# Designing a nanobody against Partition protein C

The target was bacterial Partition protein C: MAMTEKRATVTVPIVRELASAGAIESVVVRMDEAGQGLIAVIRTAAGERIFSAARTGVRYFQSVDGAISALQVCGLSKFEVDANGWVPRTKRGKQTELDI

The starting nanobody, numbered sequentially along its chain, was: QVQLVESGGGLVQAGGSLRLSCAASGFNSDNYIMHWYRQAPGKEREWVAAILSIDDSTHYADSVKGRFTISRDNAKNTVYLQMNSLKPEDTAVYYCNVLLIDDGDGTDRYWGQGTQVTVSS

Every structure and outcome here was computed, and none rests on a binding measurement.

## The CDR loops around target Pro13 and Ile14

In trial 1, as far as binding the target went, Asn31→Asp was predicted to be detrimental. In the starting design, which served as the first reference, Asn31 of CDR1 had no stable contact with the target. Replacing its neutral amide with a carboxylate added a negative charge, and the variant could not be placed reliably on the target. No lost contact explained the result, and the change was dropped.

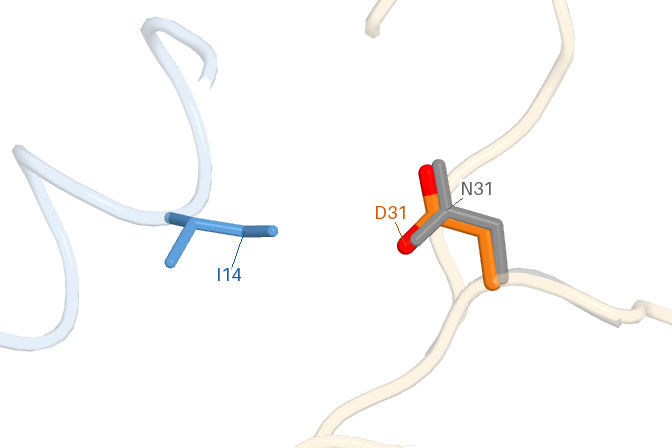
Binder change Asn31→Asp near target Ile14, with the old side chain in gray, the new one in orange and the target in blue. In every panel, a dashed line is a polar contact in that particular model; the text goes by what most predictions agree on, which may be fewer bonds.

In trial 2, incorporating Ser57→Gln + Ile101→Phe was predicted to reduce affinity sharply. Ser57 of CDR2 had only grazed target Ala46 and Arg49, whereas Ile101 of CDR3 had rested against Pro13 and Ile14 of the target helix. No dependable binding mode emerged. A rigid aromatic ring may have fitted the helix less well than a branched aliphatic chain, but its effect could not be separated from that of the longer glutamine. Neither change was kept.

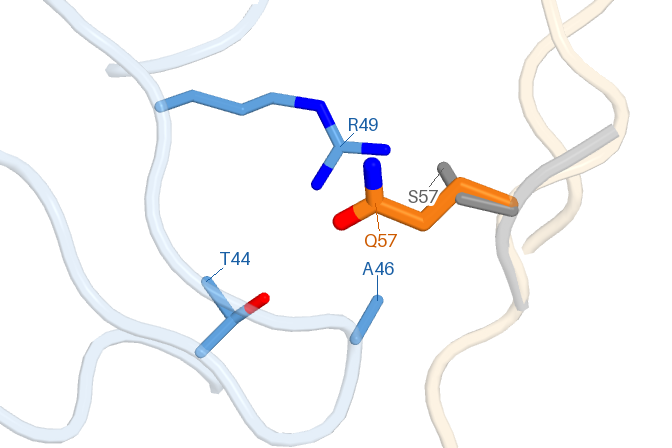
Binder change Ser57→Gln with target Thr44, Ala46 and Arg49, the variant overlaid on the reference pose.

In trial 3, computed binding strength for the Asp108→Ser variant seemed about level with the reference. Neither side chain at this CDR3 position engaged the target consistently, which suggested that the charge there mattered little to the interface. The reference kept Asp108.

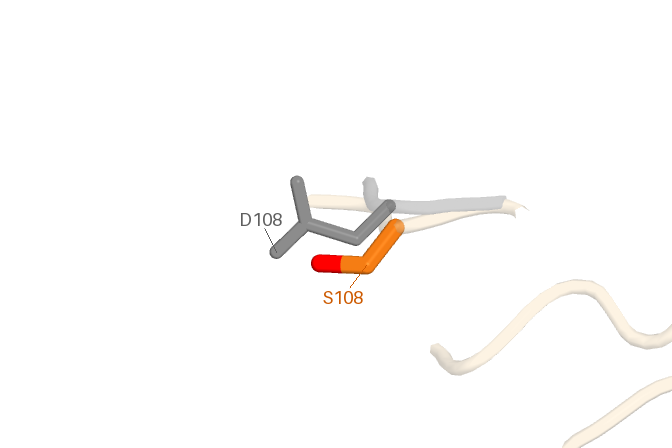
Binder change Asp108→Ser, with no target residue near enough to be drawn.

In trial 4, under Ile54→Val + Asp105→Leu, predicted affinity for the target went up. Position 54 of CDR2 made no lasting contact before or after. In CDR3, Asp105 had lain against target Pro13, and leucine kept that contact while also reaching target Thr11. A hydrocarbon side chain plausibly suited the proline ring and threonine methyl group better than a carboxylate did, although the two changes were not tested apart. Both were carried forward in the new reference.

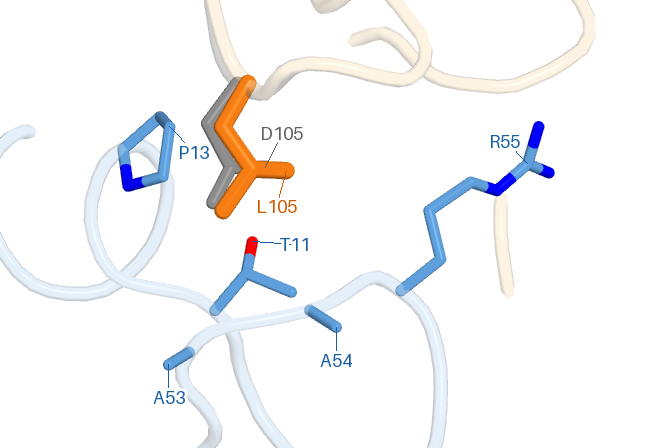
Binder change Asp105→Leu with target Thr11, Pro13, Ala53, Ala54 and Arg55.

## The polar contacts and the CDR3 loop

In trial 5, with His35→Tyr + Asp55→Trp, the binder was expected to bind the target far less avidly. His35 of CDR1 had formed a hydrogen bond to target Glu17, and Asp55 of CDR2 a salt bridge to target Arg49. Tyrosine placed its donor group farther from the backbone, and tryptophan offered no negative charge to the arginine. Either could have accounted for the lack of a well-defined complex, and the pair was discarded.

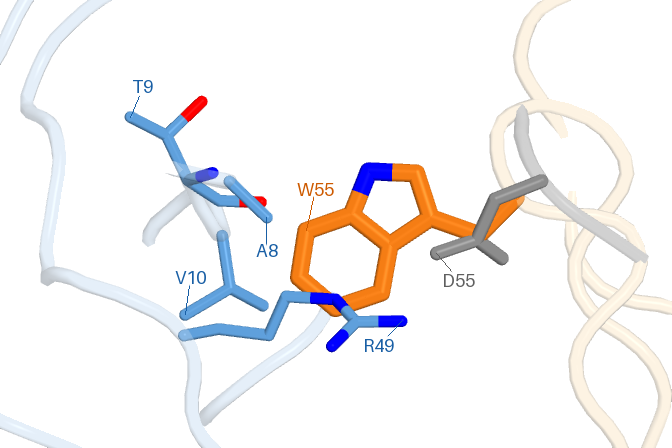
Binder change Asp55→Trp with target Ala8, Thr9, Val10 and Arg49, the variant overlaid on the reference pose.

In trial 6, Val54→Glu + Leu105→Asp was detrimental to predicted binding. The new Glu54 in CDR2 brushed target Ile14, where valine had made no regular contact. Back at CDR3 position 105, aspartate held on to target Pro13 but lost Thr11. This mirrored trial 4 and supported a preference for leucine there, though a charge beside the nonpolar Ile14 of the target might also have carried a cost. The reference retained Val54 and Leu105.

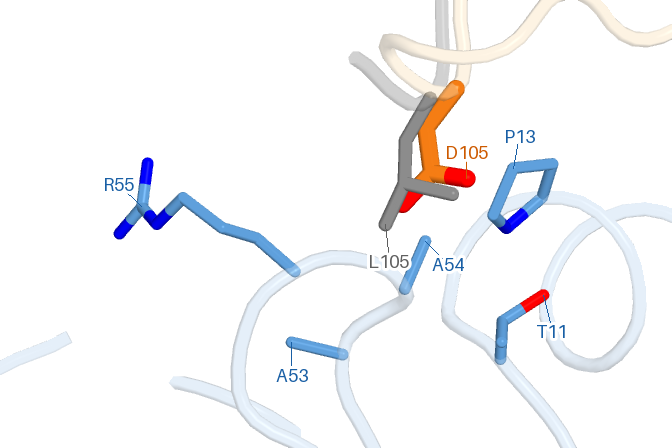
Binder change Leu105→Asp with target Thr11, Pro13, Ala53, Ala54 and Arg55.

In trial 7, introducing Thr58→Phe + Thr107→Ile greatly reduced modelled affinity. Thr58 of CDR2 had been at the fringe of target Ala46, and Thr107 of CDR3 had sat against target Pro13. With both small polar residues enlarged and made hydrophobic, the binder's position became uncertain. Crowding or the loss of a hydroxyl group at either site was a possible cause, and neither change went forward.

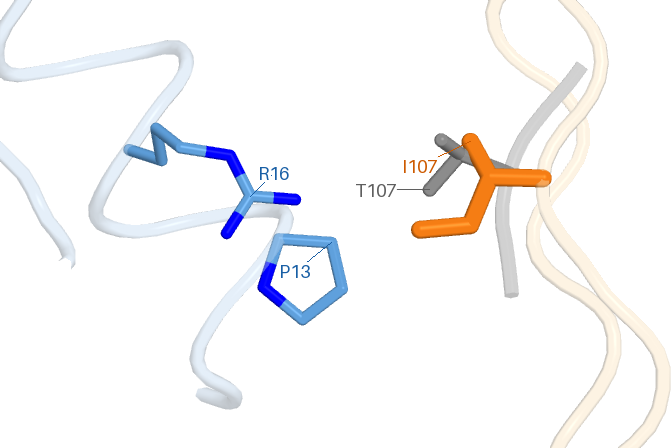
Binder change Thr107→Ile with target Pro13 and Arg16, the variant overlaid on the reference pose.

In trial 8, predicted binding strength for the Asp30→Glu + Arg109→His variant was far lower than for the reference. Both original residues had formed salt bridges, Asp30 of CDR1 with target Arg55 and Arg109 of CDR3 with target Glu17. Glutamate preserved the charge but lengthened the side chain, while histidine was shorter than arginine and likely to be mostly neutral. The variant found no convincing placement, perhaps because one or both ion pairs were disturbed, and it was set aside.

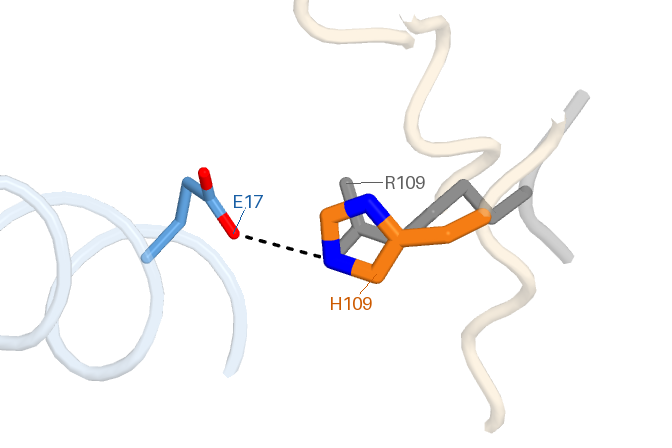
Binder change Arg109→His with target Glu17.

In trial 9, under Leu99→Arg + Leu105→Tyr, computed affinity fell steeply. These CDR3 leucines had supplied nonpolar packing, Leu99 against target Glu17 and Leu105 against target Thr11 and Pro13. An arginine could in principle have paired with the glutamate, but no reliable complex emerged to show this. The longer charged chain or the broad tyrosine ring may have been hard to accommodate. Both leucines stayed.

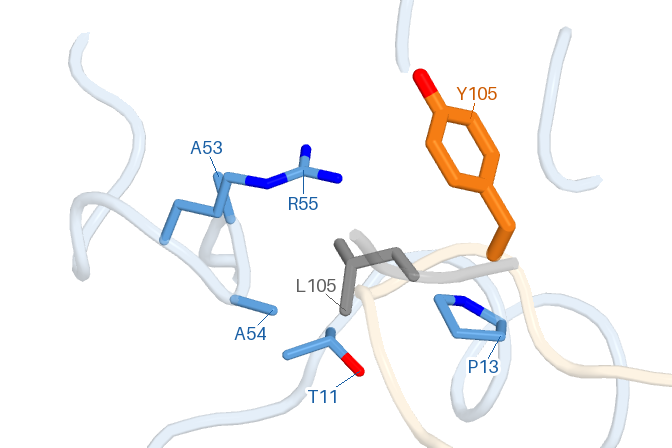
Binder change Leu105→Tyr with target Thr11, Pro13, Ala53, Ala54 and Arg55.

In trial 10, with Gly104→Asp, the binder was predicted to hold the target much less tightly. Neither residue at this CDR3 position made a persistent contact, yet the binder shifted on the target. Its Leu105 lost target Thr11 and Pro13, and its Thr107 also came away from that proline. Glycine, with its unusual backbone freedom, may have allowed the loop shape that presented these neighbors, so its role was probably indirect. The change was rejected.

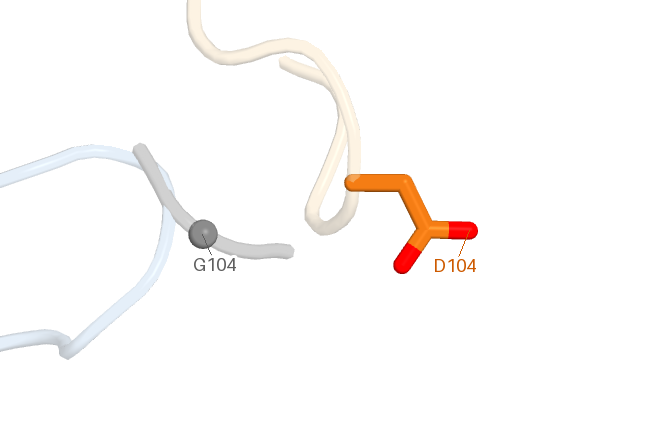
Binder change Gly104→Asp, with the reference overlaid on the new pose and no target residue near enough to be drawn.

## The face against the target helix

In trial 11, as far as modelled binding went, His35→Arg was strongly detrimental. The CDR1 histidine had been hydrogen-bonded to target Glu17, and with arginine the binder had no clear orientation on the target. Because this change stood alone, it showed that a complementary charge was not sufficient here. The site probably depended on the compact size and bonding geometry of histidine, which was retained.

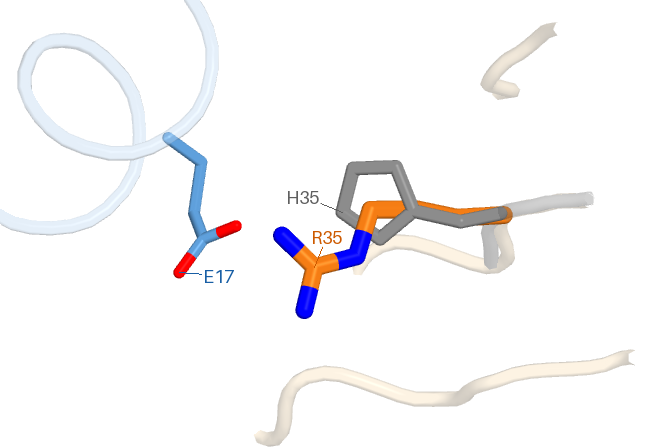
Binder change His35→Arg with target Glu17, the variant overlaid on the reference pose.

In trial 12, incorporating Ile101→Arg was expected to reduce affinity severely. Ile101 of CDR3 had covered target Pro13 and Ile14, whose side chains offered nothing to compensate a buried charge. The variant gave no trustworthy complex, consistent with a need for a nonpolar residue of suitable shape at this position. The reference was unchanged.

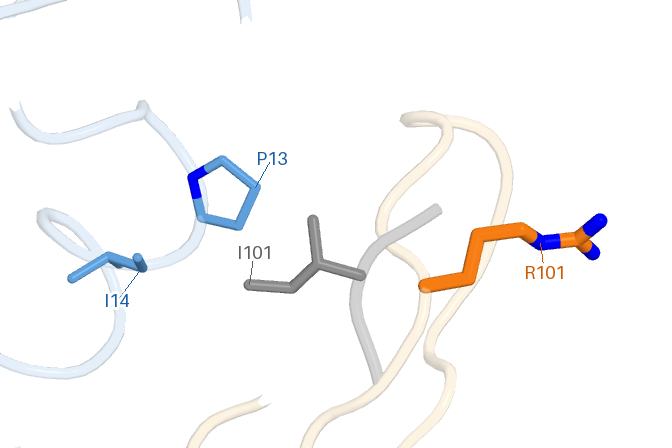
Binder change Ile101→Arg with target Pro13 and Ile14, the variant overlaid on the reference pose.

In trial 13, computed binding strength for the Leu105→Phe + Arg109→Ile variant was far below that of the reference. The binder adopted a different pose. Its Phe105 left the Thr11 and Pro13 patch of the target for Val10, Leu18, Ile42, Thr44, Gly47, Glu48 and Arg49. Its Ile109 lay against target Pro13, Ile14 and Glu17, without the salt bridge that arginine had made to the glutamate. These broad CDR3 contacts belonged to a rearranged complex and apparently did not make up for what was lost. Neither change was adopted.

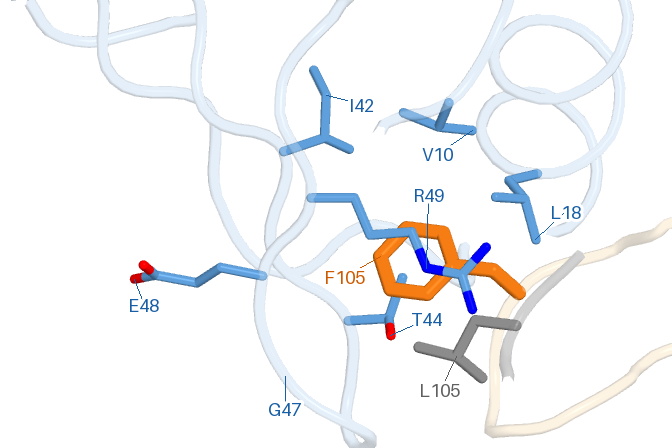
Binder change Leu105→Phe with target Val10, Leu18, Ile42, Thr44 and Gly47 to Arg49, the reference overlaid on the new pose.

In trial 14, under Leu52→Trp, predicted affinity dropped a long way. Leu52 of CDR2 had packed against target Ile14, and the tryptophan variant could not be positioned with any certainty. Both side chains were hydrophobic, so the likelier difficulty was the size and flat shape of the indole ring. Leucine remained in the reference.

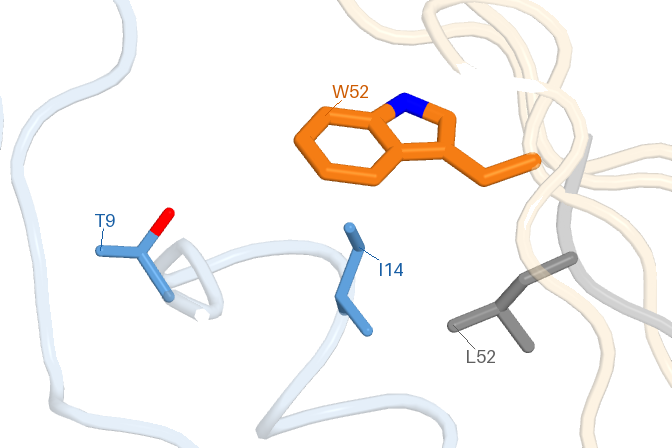
Binder change Leu52→Trp with target Thr9 and Ile14.

In trial 15, with Asn31→Gln + Ile101→Ser, the binder was modelled as binding far less avidly. In this reference, Asn31 of CDR1 had lightly touched target Ile14 and Arg55, while Ile101 of CDR3 still rested on target Pro13 and Ile14. The variant had no settled binding mode. Serine removed most of the nonpolar surface at binder position 101, a plausible cause in light of trial 12, but the glutamine could have contributed too. Both changes were dropped.

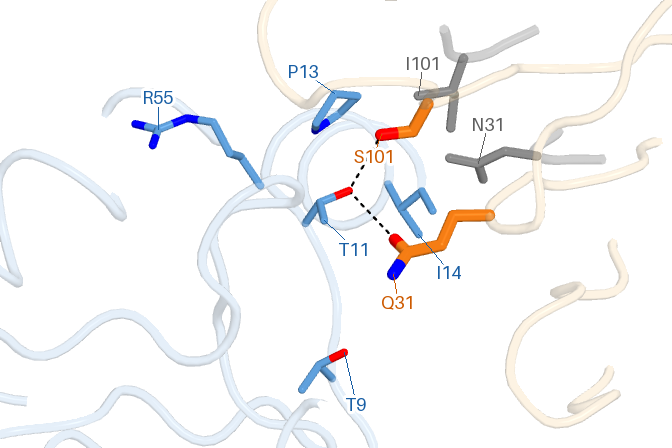
Binder changes Asn31→Gln + Ile101→Ser with target Thr9, Thr11, Pro13, Ile14 and Arg55.

## CDR2 beside target Leu18 and Arg49

In trial 16, as far as binding the target went, Val54→Asp + Ser57→Trp was predicted to be beneficial. Within CDR2, position 54 still had no stable partner. Where Ser57 had merely skimmed target Ala46 and Arg49, Trp57 packed against target Leu18, Thr44, Ala46 and Arg49 and formed a hydrogen bond to the backbone of that alanine. Elsewhere, binder Asn31 gained packing against target Arg55.

The indole offered both a broad nonpolar face and a hydrogen-bond donor, and it appeared to cover a surface that serine was too small to use. The contacts thus pointed toward the tryptophan, though no variant separated it from the aspartate. Both changes entered the new reference.

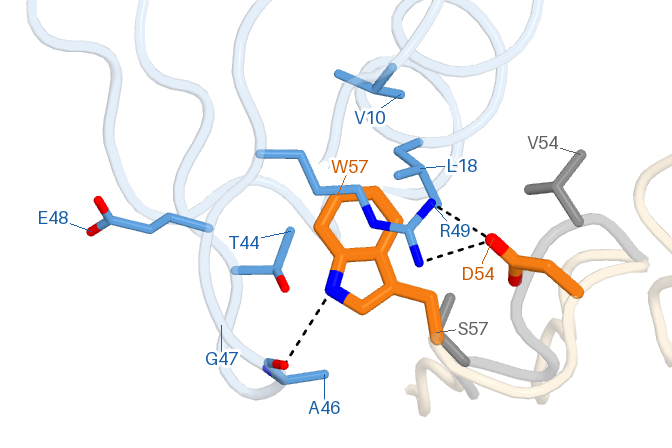
Binder changes Val54→Asp + Ser57→Trp with target Val10, Leu18, Thr44 and Ala46 to Arg49.

In trial 17, incorporating Leu52→Ile was predicted to boost affinity. This CDR2 position lay against target Ile14 both before and after, so the contacts alone did not explain the gain. Isoleucine kept the volume of leucine while moving the branch nearer the backbone, which may have given a closer fit at a site that had not accepted tryptophan. The change was kept.

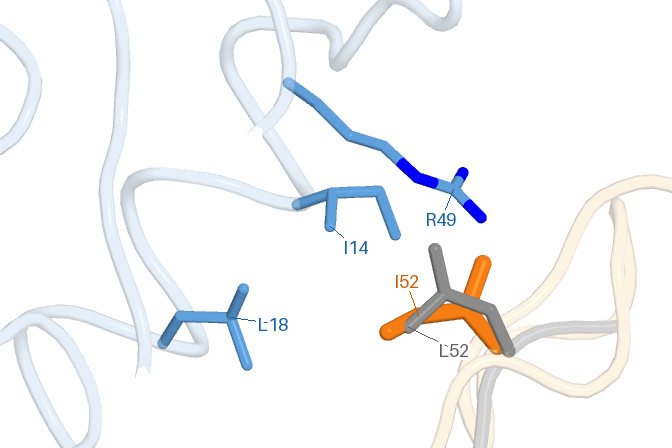
Binder change Leu52→Ile with target Ile14, Leu18 and Arg49.

## The interface as a whole

The best design combined Leu52→Ile + Ile54→Asp + Ser57→Trp + Asp105→Leu relative to the start. It was predicted to bind far better than the starting nanobody, and its interface was modelled with confidence.

Its sequence was: QVQLVESGGGLVQAGGSLRLSCAASGFNSDNYIMHWYRQAPGKEREWVAAIISDDDWTHYADSVKGRFTISRDNAKNTVYLQMNSLKPEDTAVYYCNVLLIDDGLGTDRYWGQGTQVTVSS

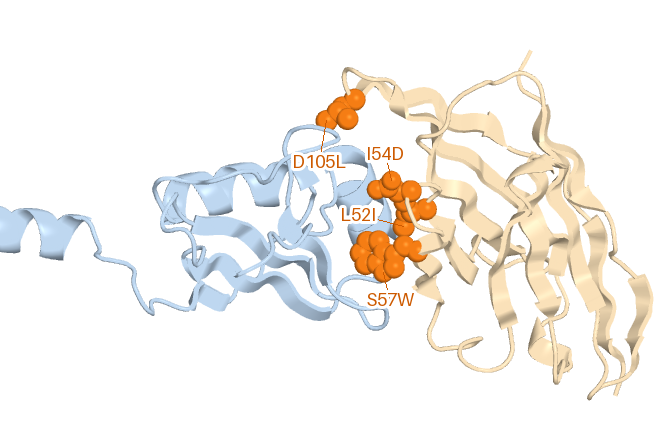
The whole final complex, with the target in pale blue, the binder in pale orange and the side chains that differ from the start as orange spheres.

The predictions favored a binder that covered the target helix with compact, mostly aliphatic side chains. Binder Ile33, Ile52 and Ile101 gathered around target Ile14, while binder Ile101, Leu105 and Thr107 met target Pro13, the leucine also reaching target Thr11. Aromatic rings were accommodated farther along the surface. Binder Trp57 spanned target Val10, Leu18, Thr44, Ala46 and Arg49 in the final complex, binder His59 shared target Leu18 and Thr44, and framework Trp47 rested on target Ala21 and Ala23.

The favored designs also gave the target's charged residues partners of suitable reach. Target Glu17 received a hydrogen bond from binder His35 and a salt bridge from binder Arg109, with the binder's Ile33 and Leu99 packed alongside. Binder Asp55 and Asp30 paired with target Arg49 and Arg55, respectively.

On the binder, single changes argued against aspartate at 31 or in place of Gly104, arginine at 35 or 101, and tryptophan at 52. Paired changes argued, less conclusively, against disturbing the salt bridges, shrinking Ile101, enlarging Thr58 and Thr107, or placing aromatic rings at 101 and 105. Overall, the predictions favored added bulk at binder position 57, medium-sized hydrophobic residues against target Pro13 and Ile14, and leaving the existing polar contacts intact.